The target was a PqqD family protein from Mediterraneibacter, or possibly one domain of it: MTKGKGREIIWLLAEKFRTNPEFIYREIAGEFVLIPSGETARQFNGLASLNKTGVFLWKLLEQERTLKELSIAFAEEYELTEEQSLEDVTAFLELALTRKLIIRS

The starting design was a 124-residue nanobody: QVQLVESGGGLVQAGGSLRLSCAASGRTLSTNNMGWFRQAPGKEREFVAAIFGFFNDTYYADSVKGRFTISRDNAKNTVYLQMNSLKPEDTAVYYCAAASSSRTLTRPELYDYWGQGTQVTVSS

In silico complex, binder last:
């Protein structure tokens, strides 16, 4: 069974998230990239490239946000149902946390 | 709610090239992990290439790295697999798949939506 639908959402409502300051957002030749800096840059040679929907969520997370706040903003921007938005934002947070692009705060 | 249709398969000589397309309808591809898998007769479906949702980062199976390129055109809601330097062992039915989950990109059981498949045959 896939998590992230009822019970997992409740767990995330109290948690706050923000961008990891070790990554710098830049727009290079029409690409939206996250560039590791500091110790992270010495360990990795890769970049994370965001599409437009990823950029939208990344920029919201430059300030501390809850899953609920992100989901509401994302639904409004992309004209999604609340359920569709929550699913998409949850997937973003899980992926970004796994890649350490964002942090819990 | 996402429908996927592959195209571009066919017969090609070893060393040749082929580009597969996967047209998506329903939700936008920009929020889904998209993957290509393949299945040869009598074998299990295996991972070929993937691109993350929300990101443009890509990942490849070792057997195709350097020869295949996955890409995504969000304006056309289409994912591509450019296959170069094709070998007879690349012969398979190729499937496009989509997942909204952030889980592993290489496990077919974690993909929610699948296309019908397109046959690629590489002759020696």
């Amino acid at each position: 069974m896939t998590k992230g639908k009822g019970r997992e959402i409740i767990w995330l409502l109290a948690e706050k998230f923000r961008t990891n300051p070790e990554f710098i957002y830049r727009e290079i030749a029409g690409e939206f990239v996250l560039i590791p800096s500091g110790e992270t840059a010495r360990q990795f040679n890769g970049l994370a490239s965001l599409n437009k929907t990823g950029v939208f969520l990344w920029k919201l997370l430059e300030q501390e946000r809850t899953l609920k706040e992100l989901s509401i903003a994302f639904a409004e921007e992309y004209e999604l149902t609340e359920e569709q938005s929550l699913e998409d934002v949850t997937a973003f947070l899980e992926l970004a946390l796994t890649r350490k692009l964002i942090i819990r705060s | 709610q996402v429908q996927l249709v592959e195209s571009g398969g066919g017969l090609v000589q070893a060393g040749g090239s082929l580009r597969l397309s996967c047209a998506a309808s329903g939700r936008t591809l920009s929020t889904n992990n998209m993957g290509w898998f393949r299945q040869a007769p009598g074998k299990e479906r295996e991972f070929v290439a993937a691109i993350f949702g929300f990101f443009n980062d890509t990942y490849y199976a070792d057997s195709v790295k350097g020869r295949f390129t996955i890409s995504r055109d969000n304006a056309k809601n289409t994912v591509y697999l450019q296959m170069n330097s094709l070998k007879p062992e690349d012969t398979a039915v190729y499937y496009c798949a989509a997942a909204s989950s952030s889980r592993t990109l290489t496990r077919p059981e974690l993909y929610d939506y699948w296309g019908q498949g397109t046959q690629v045959t590489v002759s020696s």

It had no reliable predicted position on the target. Every structure and outcome here was computed, and none rests on a binding measurement. Numbering runs sequentially along each chain, without an antibody scheme. Each variant was built on the template, meaning the best design up to then, and all substitutions were in the binder.

## Variant 1

F55V shrank a CDR2 aromatic whose contacts in the starting design were undefined. The variant scored level with the template and was set aside. V55 rested against target L95, but that hydrophobic contact brought no evident benefit.

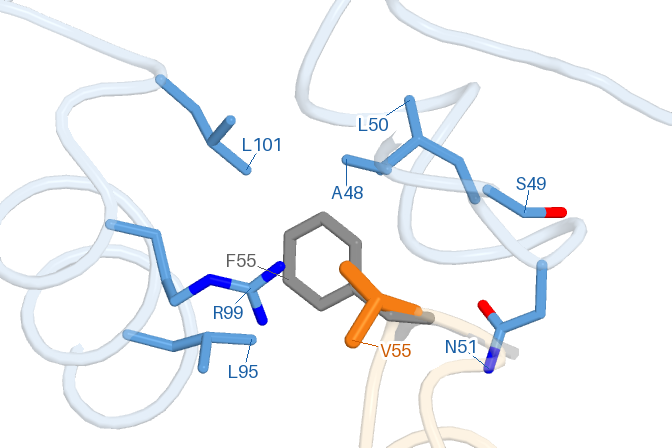
F55V near target L50, L95, R99 and L101, with the old side chain gray, the new one orange and target residues blue. Dashes in these pictures mark polar contacts in a single prediction; the text goes by what most predictions agree on, which may be fewer bonds.

## Variant 2

S30R+S100T changed serines in CDR1 and CDR3, neither with known partners. The pair scored about even with the template, which stayed. R30 lay against target T53 and Y78, while T100 made no lasting contact.

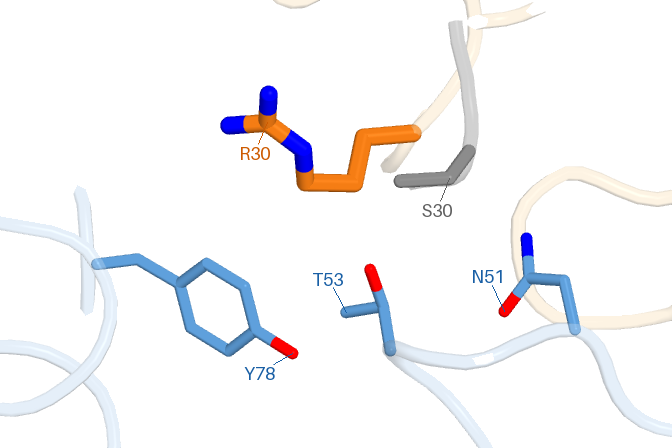
S30R beside target N51, T53 and Y78.

## Variant 3

F55N put a polar amide in place of the still unplaced phenylalanine. This scored below the template. The binder remained without a dependable pose, so contacts could not explain the drop.

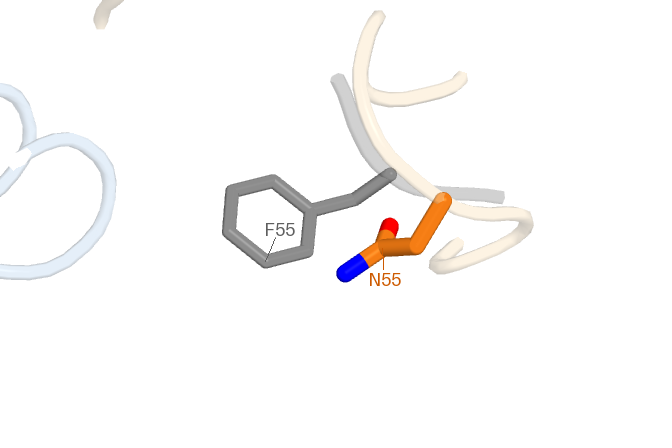
F55N, with the old binder overlaid on the new pose and no target residue near enough to draw.

## Variant 4

S30H+F55K introduced an imidazole and a positive charge at two positions with no established contacts. The variant scored neither above nor below the template. Its placement was also uncertain, and it was dropped.

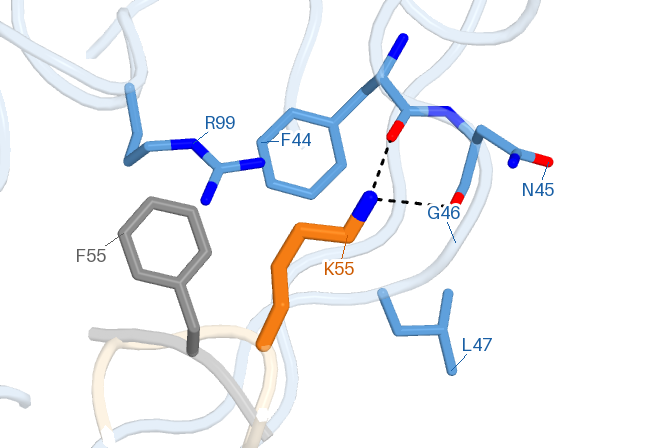
F55K near target F44, N45, L47 and R99, with the old binder overlaid on the new pose.

## Variant 5

S30R came alone this time, again replacing a serine with no defined partner. It scored on a par with the template. No trustworthy pose emerged, and the starting design remained in place.

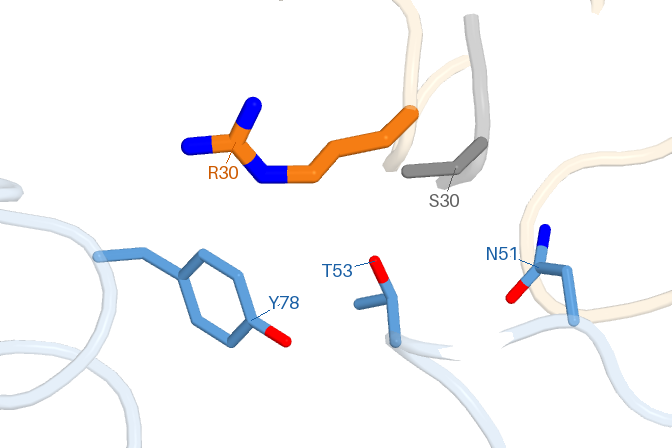
S30R with target N51, T53 and Y78.

## Variant 6

R103D reversed the charge of a CDR3 residue whose contacts were unknown. It scored above the template and replaced it. The binder now had a defined pose, although D103 only grazed target T98. Removing a positive charge may have eased the approach to a surface bearing target R99, but so light a contact does not establish the cause.

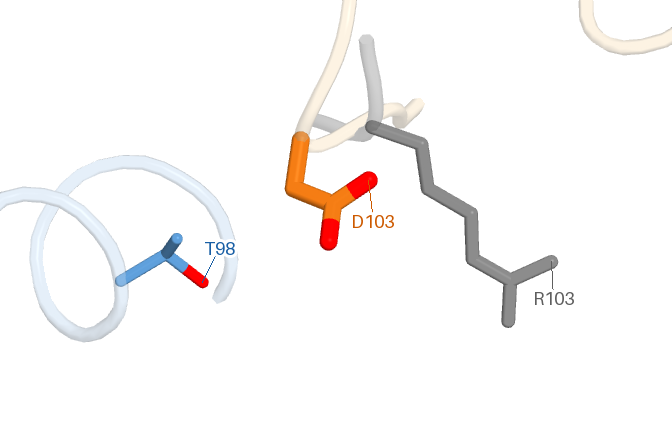
R103D near target T98, with the old binder overlaid on the new pose.

## Variant 7

S30G removed a hydroxyl from CDR1, where S30 had hydrogen-bonded to target T53 and made a backbone hydrogen bond to target N51. The result scored below the R103D template. G30 kept only the N51 bond. Binder F55 picked up target F92, and binder N56 traded packing on target N51 for a bond to S49. The lost T53 bond and glycine's flexibility were plausible costs.

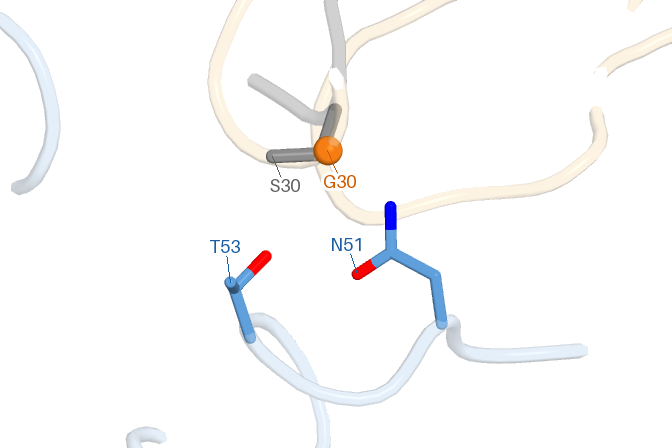
S30G next to target N51 and T53.

## Variant 8

N56Y enlarged a CDR2 residue that had paired backbone to backbone with target S49, bonded to the L50 backbone and packed against N51. It scored far below the template. The defined pose disappeared, suggesting that a bulky ring could not stand in for a small amide along this target strand.

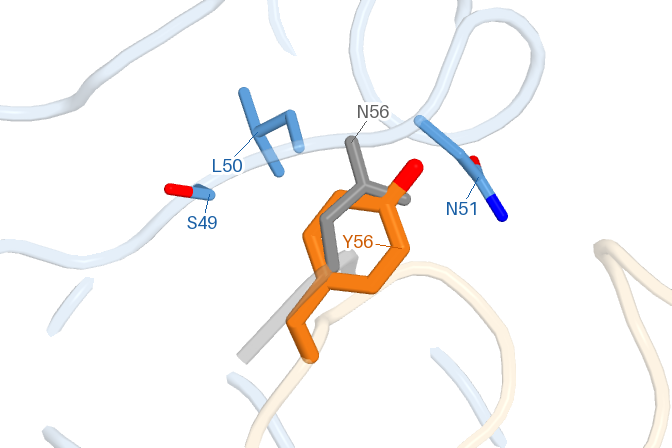
N56Y alongside target S49, L50 and N51.

## Variant 9

S100G trimmed a CDR3 serine that had only brushed target A91. The variant scored much the same as the template and was not kept. G100 still brushed A91, while binder S101 and D103 settled against target A91 and T98, respectively. The hydroxyl apparently mattered little at this stage.

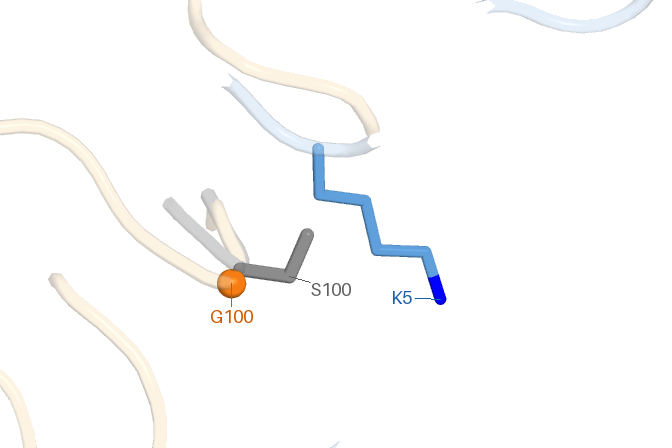
S100G with target K5.

## Variant 10

R27K+F52Q altered CDR1 and CDR2. R27 had packed against target L80 and Q84 and formed a salt bridge with D88, while F52 had leaned on target L95. Together they scored far above the template, and both were carried forward.

K27 formed a salt bridge with target E87. Q52 retained the L95 contact and added a hydrogen bond to target R99, which a phenyl ring cannot provide. Binder T31 gained packing on target T53 and F74, and F55 on target R99, though binder D57 lost a bond to the target S49 backbone. Better polar pairing may have seated both loops more snugly, but neither substitution was tried alone.

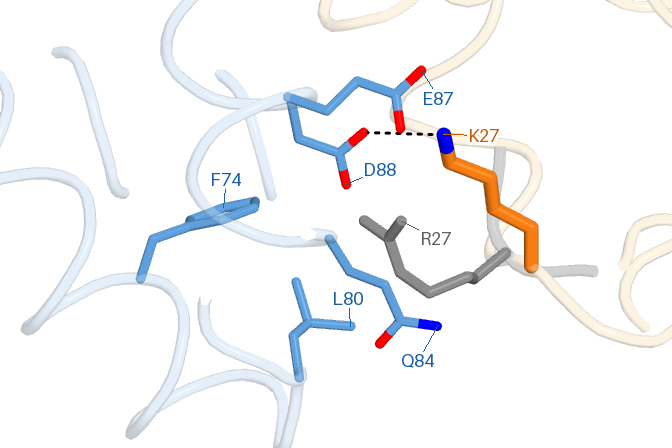
R27K among target F74, L80, Q84, E87 and D88.

## Variant 11

F54I+F55V replaced both CDR2 phenylalanines. F54 had made a backbone-to-backbone bond with target N51 and packed against T53, G54, L57, D88 and F92. F55 had covered target L50, L95, R99 and L101. The variant scored far below the template and lost its reliable pose. Smaller, branched side chains probably underfilled this largely hydrophobic surface. F55V alone had been neutral, but in an unsettled binder, so the loss could not be pinned on F54I.

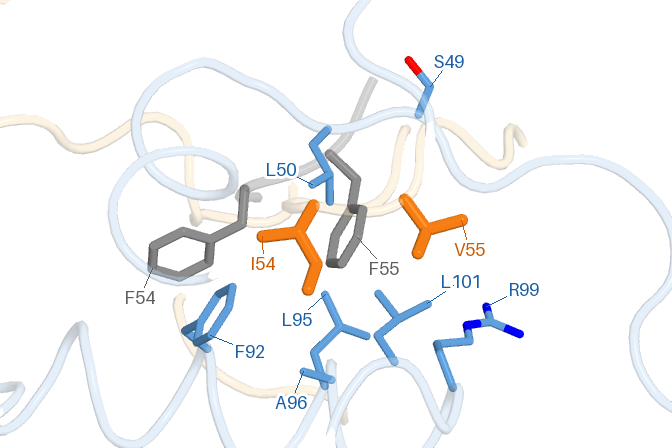
F54I+F55V near target L50, F92, L95, R99 and L101.

## Variant 12

A99M lengthened a CDR3 residue that had no persistent target contact. It scored above the template and became the new one. M99 made only glancing contact with target K5, too little to explain the gain. It may instead have supported the loop's shape.

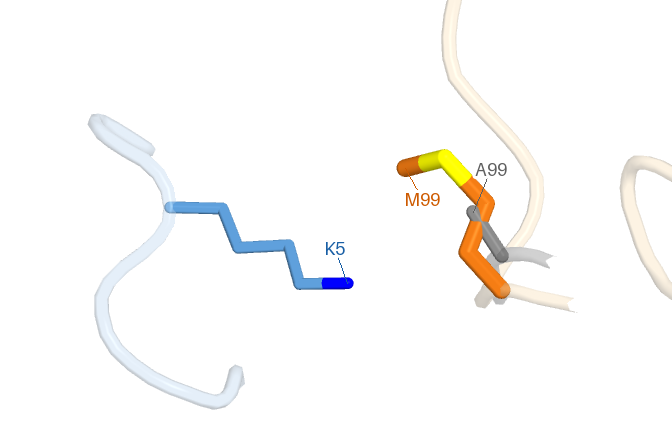
A99M near target K5.

## Variant 13

S102V replaced a CDR3 serine that had lightly touched target L95. The variant scored far below the A99M template. V102 packed against target E94, while binder S30 gained a bond to target T53 and binder S100 packed on target E87. These added contacts did not explain the loss, though a branched hydrophobe may have suited the loop or its acidic neighbor poorly.

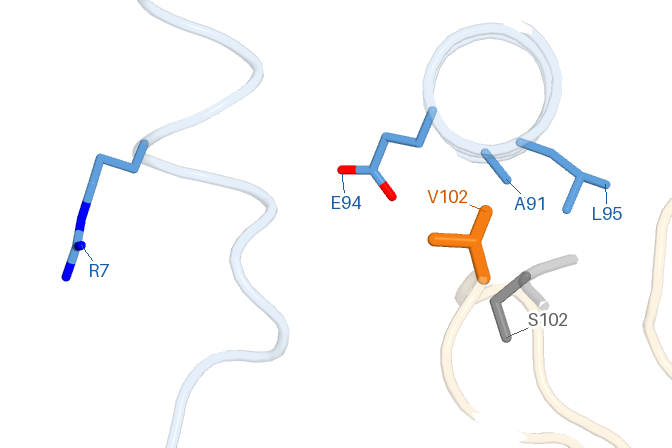
S102V among target R7, A91, E94 and L95.

## Variant 14

N56L exchanged the amide for a similarly sized hydrophobe. Besides pairing with the target S49 backbone, N56 had hydrogen-bonded to S49 and the L50 backbone and packed on S49 and N51. This scored far below the template.

L56 kept the backbone pairing and packed on target S49 and L50, but the other hydrogen bonds vanished. Binder Q52 lost target L95 and R99, despite new contacts from binder G53 to target N51 and binder F55 to target A96. As with tyrosine, the missing amide was the likely problem.

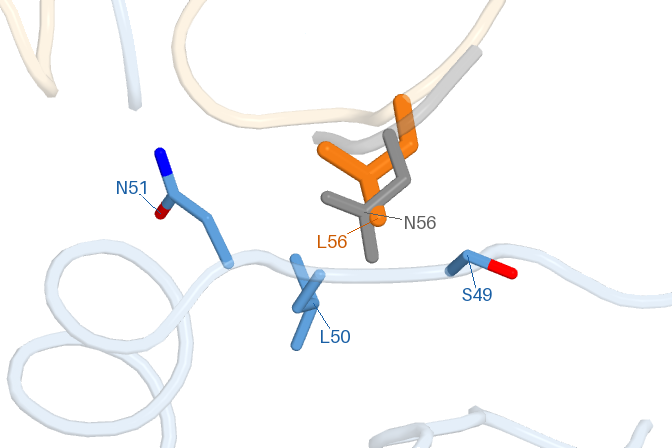
N56L against target S49, L50 and N51.

## Variant 15

N56L+L105P combined the same substitution at the target's S49 to N51 stretch with proline at a CDR3 position lacking steady contacts. The pair also scored far below the template. L56 kept its backbone pairing and packed on target S49 and N51, while P105 stayed clear. The amide's bonds and Q52's contacts were again lost, as was the bond from binder S100 to target E87. N56L alone had caused a similarly large drop, leaving proline's effect unclear.

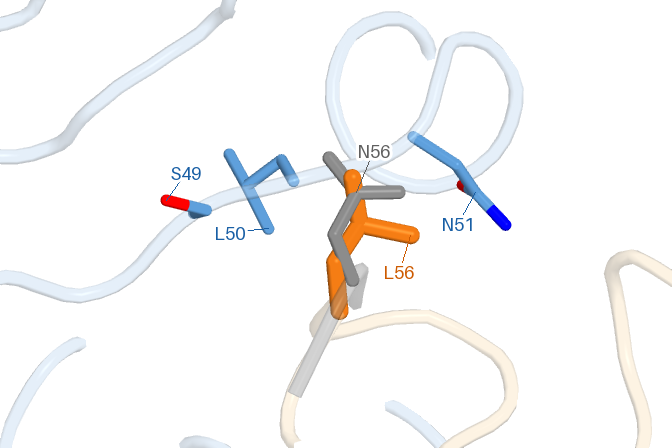
N56L from the double variant, with target S49, L50 and N51.

## Variant 16

L29D+S100R added opposite charges. L29 in CDR1 had no stable target contact, and S100 had hydrogen-bonded to target E87. The variant scored far below the template.

D29 packed on target Y78, and R100 engaged target Q84 and formed salt bridges with E87 and D88. However, the pose shifted. Binder K27 reached target E79 and binder N32 bonded to target N51 and T53, while S30 lost its bond to N51 and T31 its packing on T53 and F74. Displacing CDR1 probably outweighed the new salt bridges, though either substitution could have been responsible.

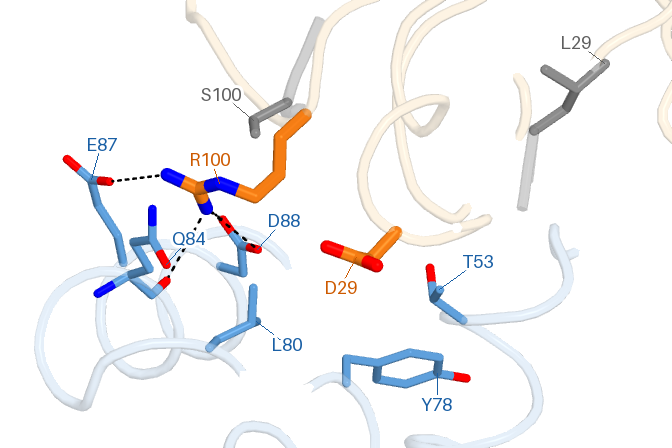
L29D+S100R near target T53, Y78, Q84, E87 and D88, with the old binder overlaid on the new pose.

## What this target wants

The best design was variant 12, carrying R27K+F52Q+A99M+R103D: QVQLVESGGGLVQAGGSLRLSCAASGKTLSTNNMGWFRQAPGKEREFVAAIQGFFNDTYYADSVKGRFTISRDNAKNTVYLQMNSLKPEDTAVYYCAAMSSSDTLTRPELYDYWGQGTQVTVSS

It scored far above the start and had a confidently predicted interface.

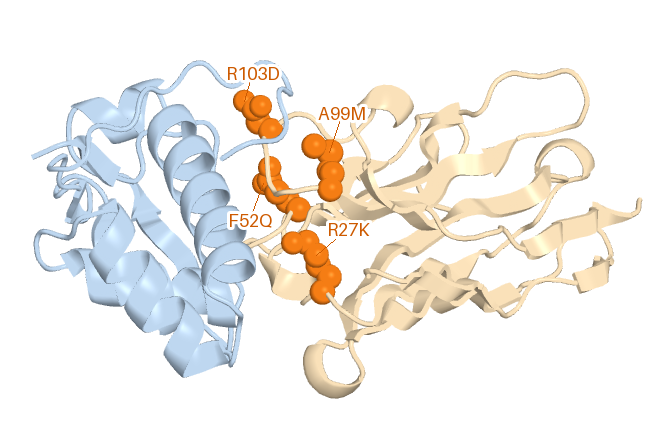
The final complex, with the target pale blue, the binder pale orange and side chains differing from the start as orange spheres.

The predictions favor an interface centered on CDR2. Aromatics at binder positions 54 and 55 covered the hydrophobic surface around target L50, L57, F74, F92, L95 and L101. Position 56 favored asparagine, a small amide able to hydrogen-bond along target S49 and L50.

Around that core, the models favor complementary polar groups. Binder K27 paired with target E87 and D88, and binder Q52 and D57 met target R99. Small hydroxyl residues suited the rim, with binder S30 at target N51 and T53, T31 at T53, F74 and D88, and S100 at E87. Binder L110 and D112 held target K5. Methionine at binder position 99 and aspartate at 103 were favored despite little direct contact.

The predictions argue against shrinking both aromatics, placing leucine or tyrosine at 56, glycine at 30 or valine at 102, and adding charges that displace CDR1.